Target, the UPF0235 protein ENF58_00035 from Candidatus Altarchaeota (possibly one domain of it): MLECIREGKKGVLVDIRVIPNSKKEGLGYDKFGKRLKLRISSPATDGRANKQLIRIFSDLFGNCEIILGKFSRKKTILVRNWDIEHISRILGDRLDLGDDLDDIY

Starting binder, a 90-residue minibinder: PSLEERLERILRKLAENMKELIGPGDDEAMLRAADRWAREAAERVPGRTEREIERALDEQAEKVVASGMRNPEVAMHVIPLRAIEVLEAQ

Predicted complex (target, then binder):
Amino acid sequence: MLECIREGKKGVLVDIRVIPNSKKEGLGYDKFGKRLKLRISSPATDGRANKQLIRIFSDLFGNCEIILGKFSRKKTILVRNWDIEHISRILGDRLDLGDDLDDIY
Amino acid sequence: PSLEERLERILRKLAENMKELIGPGDDEAMLRAADRWAREAAERVPGRTEREIERALDEQAEKVVASGMRNPEVAMHVIPLRAIEVLEAQ
């Protein structure tokens, strides 16, 4: 199980590093920083990166929320109503299916 | 709403988030800390906007969580205190 995915009190926590202004959107893993790498097209300004991040994760898991790092590229989100094993499998499958060439596990 | 009232909402949300990030704490003590620090921020940095204060809080919260802090009641004093001090020094 990736170290960036952990139990919270009301859901599952996911640690993310956002890479804004990317020409190719995708999901990778920063093994050394131990964060999910999220490449997005939006700029980091005016909350646009946050909105795109939340849209991407809400499309996958339903409502989620940034609970740390609102003003930083290093963020933590809370995903409610999911268990950690299912989230880990879904995120791992997206990494393995070529959204990014990062080595995972 | 006043600056203090907007900060109360932000700091109460911070308290909920600290319980997710760090671990359990006394709900009532954490809400009292949130309200105290909302009042102190409004008194000590009244020329700052809600967004400036929220940014300072978020930056200090990242540092506290990264430090390995495991007591969210302590975090609810350290984070706002340090955020206010940073803003006062600018």

The target site centres on strand residues Ile67 and Leu68 and the loop from Gly69 to Ser72. Around them lie the Gly8 to Gly11 loop, helical Asp46, and further strand residues including Arg6, Glu65, Thr76 and Leu78. The binder faces this surface with helices 1 and 3.

All structures and binding outcomes here are computed, not measured. Each variant makes one swap in the binder and is compared with the working design, the best one so far.

Problem: What happens with arginine in place of Glu8, in binder helix 1?

Solution: The variant outperforms the starting binder in silico and becomes the working design. Neither side chain makes a lasting contact with the target, so the contacts do not explain the gain.

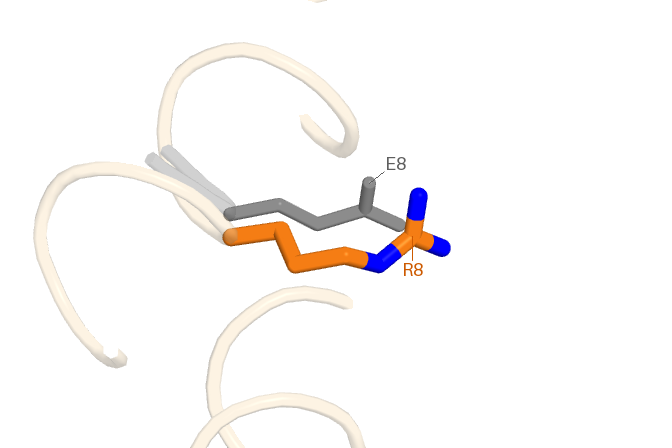
Arginine in place of binder Glu8, with no target residue near enough to draw; close-ups show old side chains in gray, new ones in orange and target residues in blue. Only one of the repeated predictions is pictured each time, with dashes for its possible hydrogen bonds; the text follows the consensus of the predictions, so the two can differ.

Problem: How does isoleucine fare in place of Asn17, in helix 1?

Solution: Predicted affinity decreases sharply. Asparagine rests against target Ile67 and hydrogen-bonds to its backbone. Isoleucine keeps the touch but has no polar group for the bond, which is probably the main cost. Binder Leu21 also shifts, leaving target Thr76 and meeting Leu13.

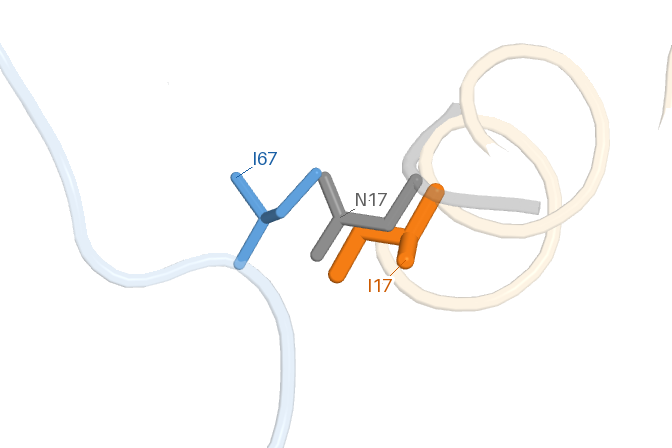
Isoleucine in place of binder Asn17, beside target Ile67.

Problem: What follows from alanine in place of Asp58, in helix 3?

Solution: The swap is predicted to be highly damaging. Aspartate nestles against the target loop, hydrogen-bonding to the backbone of Gly69, Lys70 and Phe71, while alanine only contacts Phe71. A carboxylate suits a loop's backbone NH groups, and losing it likely removes an anchor.

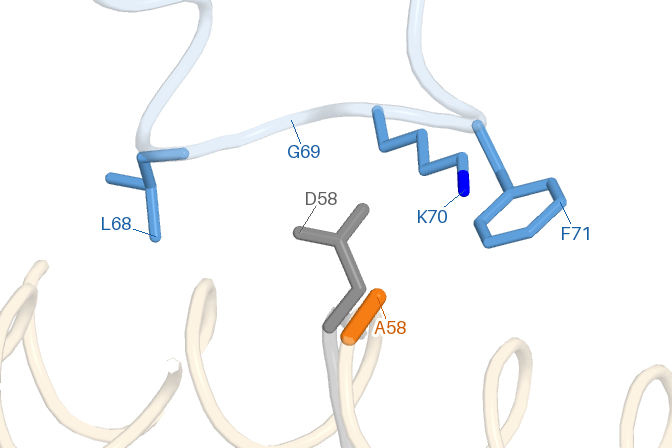
Alanine in place of binder Asp58, with target Leu68 through Phe71.

Problem: What does methionine do in place of Lys19, in helix 1?

Solution: Predicted affinity is essentially unchanged, and Lys19 stays. Lysine sits near the like charge of target Lys9, whereas methionine has no regular target partner. Any repulsion removed seems too weak to matter.

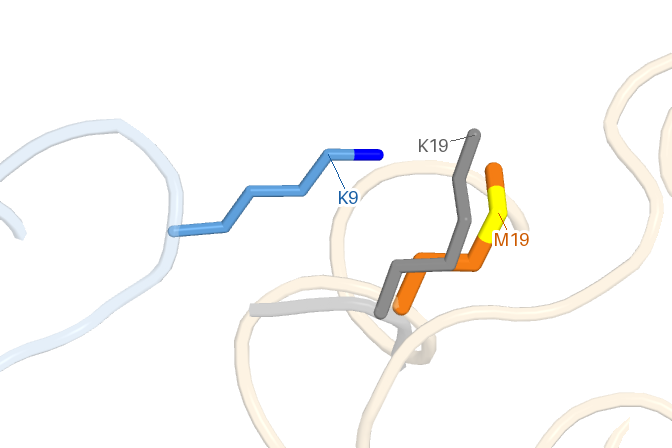
Methionine in place of binder Lys19, near target Lys9.

Problem: How does the design respond to alanine in place of Glu54, in helix 3?

Solution: The swap is predicted to be tolerated, though without gain, so it is not kept. Glutamate forms a salt bridge with target Lys70 and leans on Phe71; alanine merely grazes Phe71. The bridge appears dispensable, perhaps because water competes for both charges.

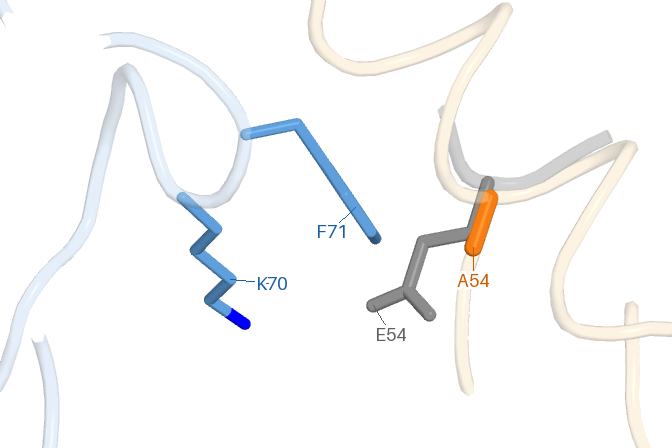
Alanine in place of binder Glu54, with target Lys70 and Phe71.

Problem: What is the effect of glutamate in place of Leu21, in helix 1?

Solution: It is predicted to destabilize the complex severely. Leucine lies against target Ile67, Leu68 and Thr76. Glutamate keeps these neighbours and adds a salt bridge to target Arg6 and a hydrogen bond to Thr76. Those additions probably cannot repay the cost of stripping water from a charge on a largely nonpolar patch.

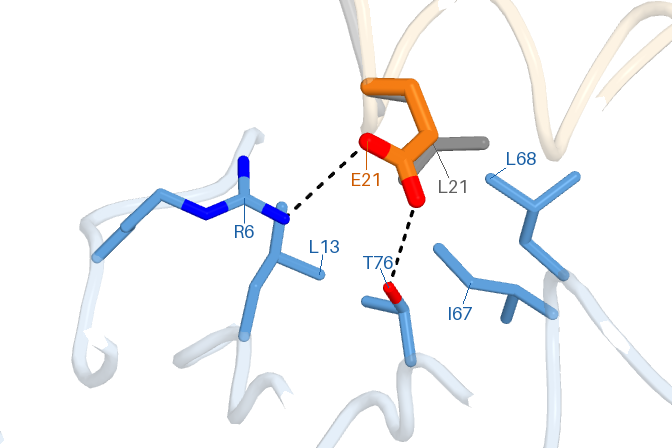
Glutamate in place of binder Leu21, among target Arg6, Leu13, Ile67, Leu68 and Thr76.

Problem: And tryptophan in place of Leu21?

Solution: This variant underperforms by a wide margin in silico. Its modelled placement is unreliable, so its contacts cannot be compared with those of leucine. The large ring may not fit against target Ile67, Leu68 and Thr76, but that remains a guess.

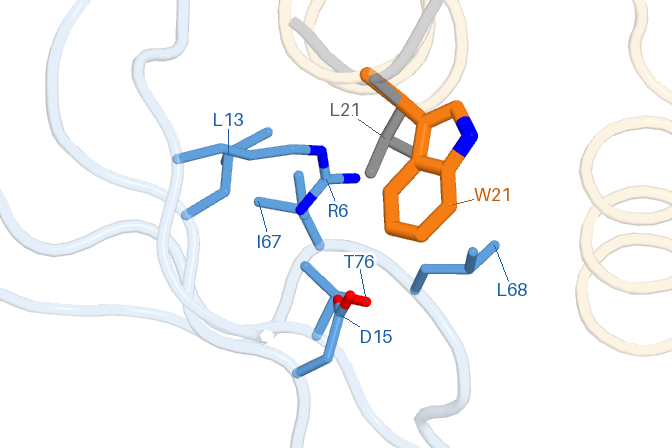
Tryptophan in place of binder Leu21, with target residues including Ile67, Leu68 and Thr76.

Problem: What comes of valine in place of Glu62, in helix 3?

Solution: Predicted affinity increases, and valine joins Arg8 in the working design. Glutamate touches target Leu68 and Gly69 and hydrogen-bonds to Ser72, while valine keeps only Leu68. A compact nonpolar group plausibly suits that leucine better than a charge does. Other shifts may contribute: binder Glu20 gains contact with target Gly8, and binder Lys13 and Lys19 no longer sit close to the like charges of target Arg80 and Lys9.

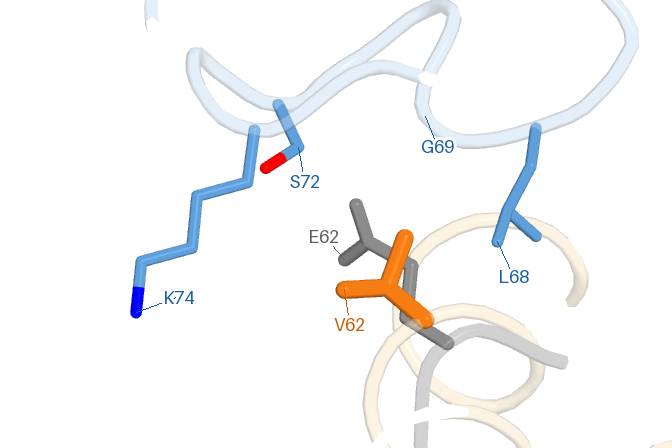
Valine in place of binder Glu62, with target Leu68, Gly69, Ser72 and Lys74.

Problem: How does serine fare in place of Ala89, in helix 4?

Solution: The variant performs about equally in silico, and Ala89 remains. Neither residue engages the target, so the added hydroxyl presumably has no bearing on the interface.

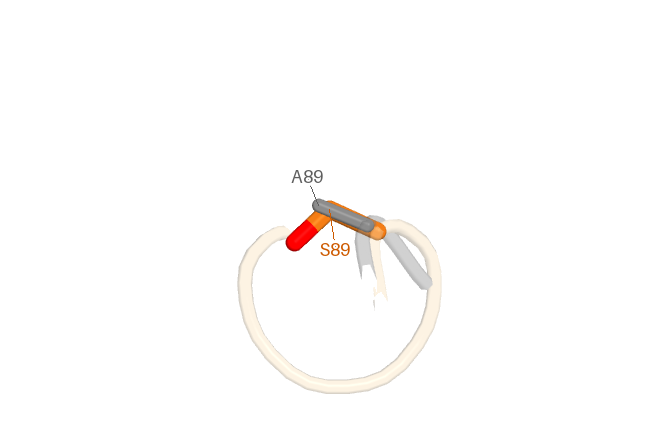
Serine in place of binder Ala89, with no target residue near enough to draw.

Problem: What happens with glutamate in place of Asp58, in helix 3?

Solution: The complex is predicted to be greatly destabilized. Glutamate still hydrogen-bonds to the backbone of target Gly69 and Lys70, but loses the bond to Phe71 and the close fit against Gly69. Binder Arg51 also loses touch with Phe71. With the alanine result, this suggests that the loop needs a carboxylate at just aspartate's reach.

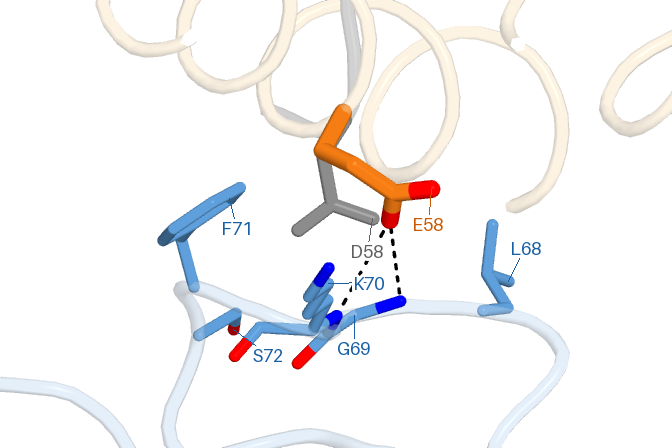
Glutamate in place of binder Asp58, with target Leu68 through Ser72.

Problem: What does glutamate do in place of Lys19, in helix 1?

Solution: The reversal is predicted to be tolerated but no better, and it is not adopted. Lysine has no persistent target contact in the current working design, while glutamate forms a salt bridge with target Lys9. Since positive, neutral and negative side chains fare alike here, this pairing seems to be worth little.

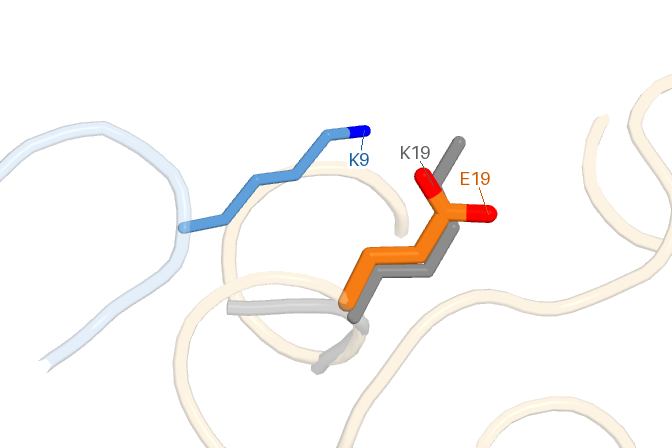
Glutamate in place of binder Lys19, near target Lys9.

Problem: What follows from phenylalanine in place of Val65, in helix 3?

Solution: Predicted affinity decreases. Both side chains rest on target Leu68, so the ring finds no new partner. The contacts show no clear cause, though the extra bulk may be awkward to accommodate.

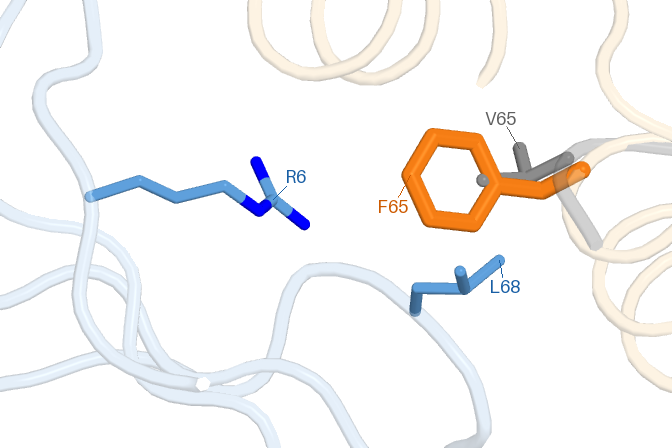
Phenylalanine in place of binder Val65, with target Arg6 and Leu68.

Problem: What is the effect of leucine in place of Ala61, in helix 3?

Solution: The variant heavily underperforms the working design in silico. Alanine only brushes target Leu68, and leucine makes fuller contact. However, binder Asn17 loses its hydrogen bond to the target Ile67 backbone, binder Glu20 leaves target Gly8, and binder Leu21 leaves target Thr76. The larger side chain seems to wedge helix 1 out of position.

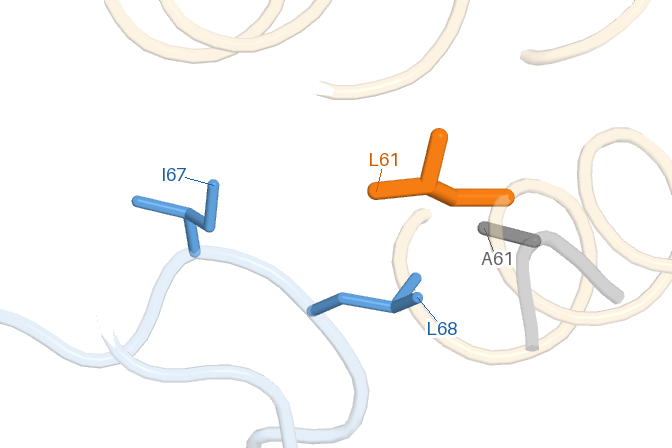
Leucine in place of binder Ala61, with target Ile67 and Leu68.

Problem: How does phenylalanine fare in place of Leu21, in helix 1?

Solution: It is predicted to be very damaging. The ring meets target Ile67, Leu68 and Thr76 just as leucine does, though binder Glu20 loses contact with target Gly8. That small difference hardly explains the drop. Alongside the glutamate and tryptophan results, it suggests that this patch selects for leucine's shape as well as its nonpolar character.

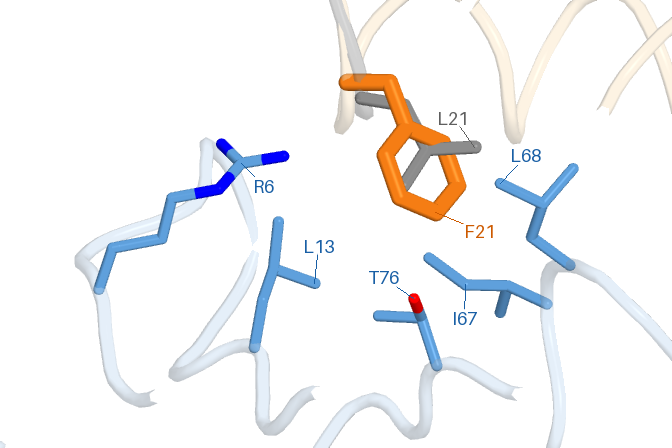
Phenylalanine in place of binder Leu21, among target Arg6, Leu13, Ile67, Leu68 and Thr76.

Problem: What comes of tyrosine in place of Glu59, in helix 3?

Solution: The variant underperforms in silico. Glutamate skims target Phe71, and tyrosine settles on no target residue, so no aromatic pairing appears. So marginal a change in contacts leaves the decline unexplained.

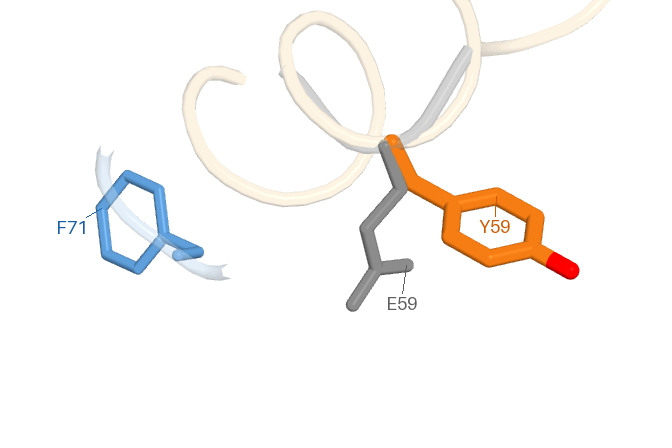
Tyrosine in place of binder Glu59, near target Phe71.

Problem: How does the design respond to lysine in place of Glu54, in helix 3?

Solution: Predicted affinity decreases steeply. The salt bridge to target Lys70 disappears, and contact with Phe71 becomes faint. Alanine gives up the same interactions without penalty, so the likelier cause is the positive charge introduced near Lys70.

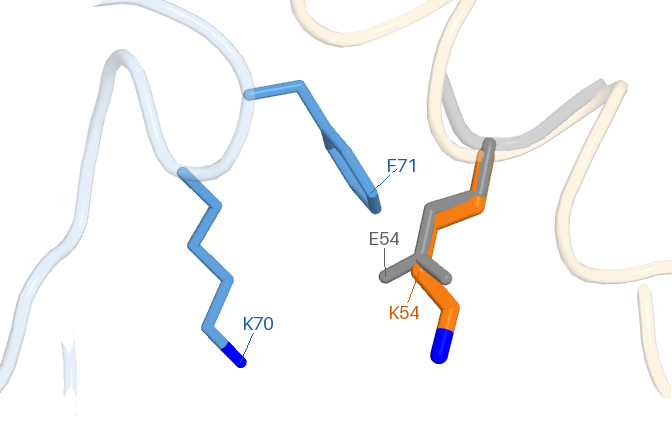
Lysine in place of binder Glu54, with target Lys70 and Phe71.

Problem: What happens with aspartate in place of Glu16, in helix 1?

Solution: Predicted affinity holds about level, so Glu16 stays. Glutamate only just reaches target Lys10, and the shorter aspartate has no lasting target contact. This fringe interaction apparently contributes little.

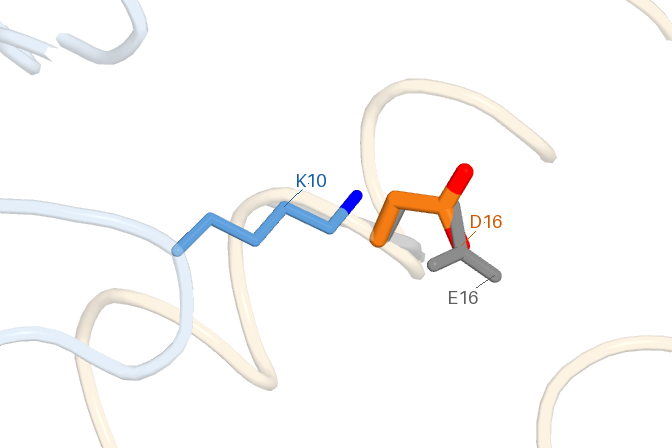
Aspartate in place of binder Glu16, near target Lys10.

Problem: What does leucine do in place of Glu54, in helix 3?

Solution: The swap is predicted to be tolerated, with no advantage to carry forward. Leucine keeps the contact with target Phe71 but cannot form the salt bridge to Lys70. This fits the alanine and lysine variants: the position seems to accept neutral or negative side chains while disfavoring a positive one.

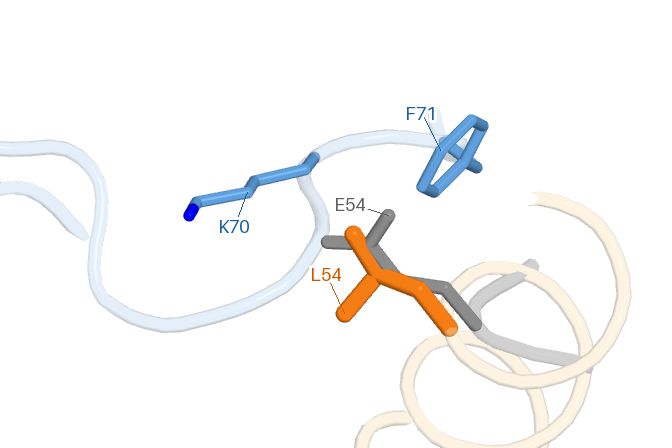
Leucine in place of binder Glu54, with target Lys70 and Phe71.

Problem: What follows from isoleucine in place of Arg55, in helix 3?

Solution: The swap is predicted to destabilize the complex. In the working design, arginine lies against target Phe71 and forms a salt bridge with target Asp46. Isoleucine preserves only the Phe71 contact, so the missing bridge is the probable cost.

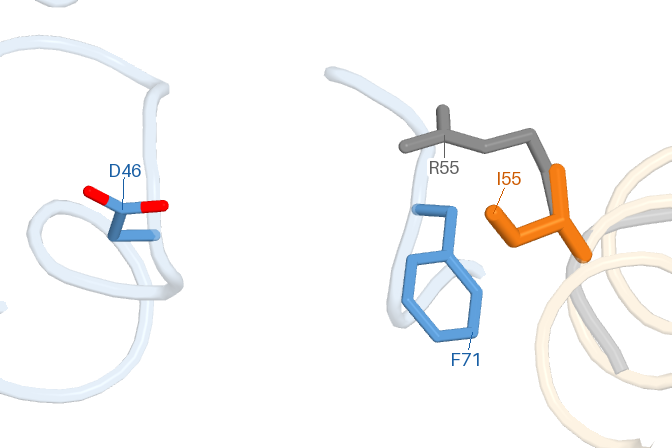
Isoleucine in place of binder Arg55, with target Asp46 and Phe71.

The best design carries arginine in place of Glu8 and valine in place of Glu62. It far outperforms the starting binder in silico, and its interface is modelled with confidence.

Final sequence: PSLEERLRRILRKLAENMKELIGPGDDEAMLRAADRWAREAAERVPGRTEREIERALDEQAVKVVASGMRNPEVAMHVIPLRAIEVLEAQ

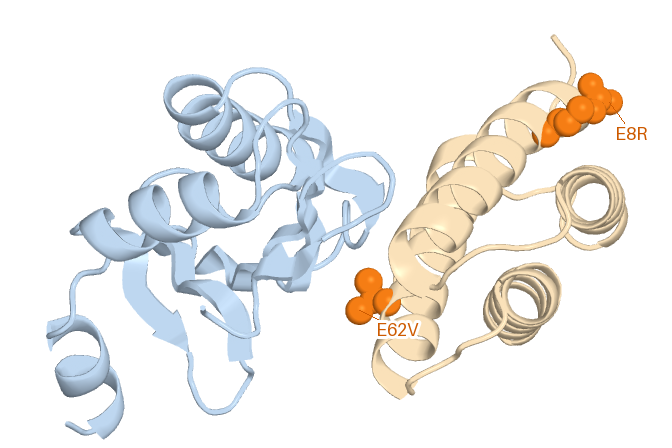
The whole final complex, with the target in pale blue, the binder in pale orange and the side chains that differ from the start as orange spheres.

Against this target, the predictions favor short polar side chains that meet its backbone: binder Asp58 for the Gly69 to Phe71 loop, and binder Asn17 for Ile67. Around target Leu68 they favor nonpolar residues of modest size, namely binder Leu21, Val62 and Val65, with a small alanine at 61. Binder Arg55 is preferred where it can reach both target Asp46 and Phe71. Arg8 is predicted to be advantageous and Glu59 is preferred to tyrosine, though contacts explain neither.

Binder Lys13 pairs with target Glu65, binder Glu20 hydrogen-bonds to the backbone of target Lys9 and Lys10, and binder Arg51 touches target Phe71, but no variant tests these positions. Binder positions 16, 19 and 89 accept the swaps tried, and 54 accepts neutral residues.

The predictions disfavor extra bulk at binder positions 21, 61 and 65, a negative charge at 21, a positive one at 54, and losing or displacing the backbone hydrogen bonds at 17 and 58. Overall, they reward a close fit to the target's backbone and to Leu68 more than an added salt bridge.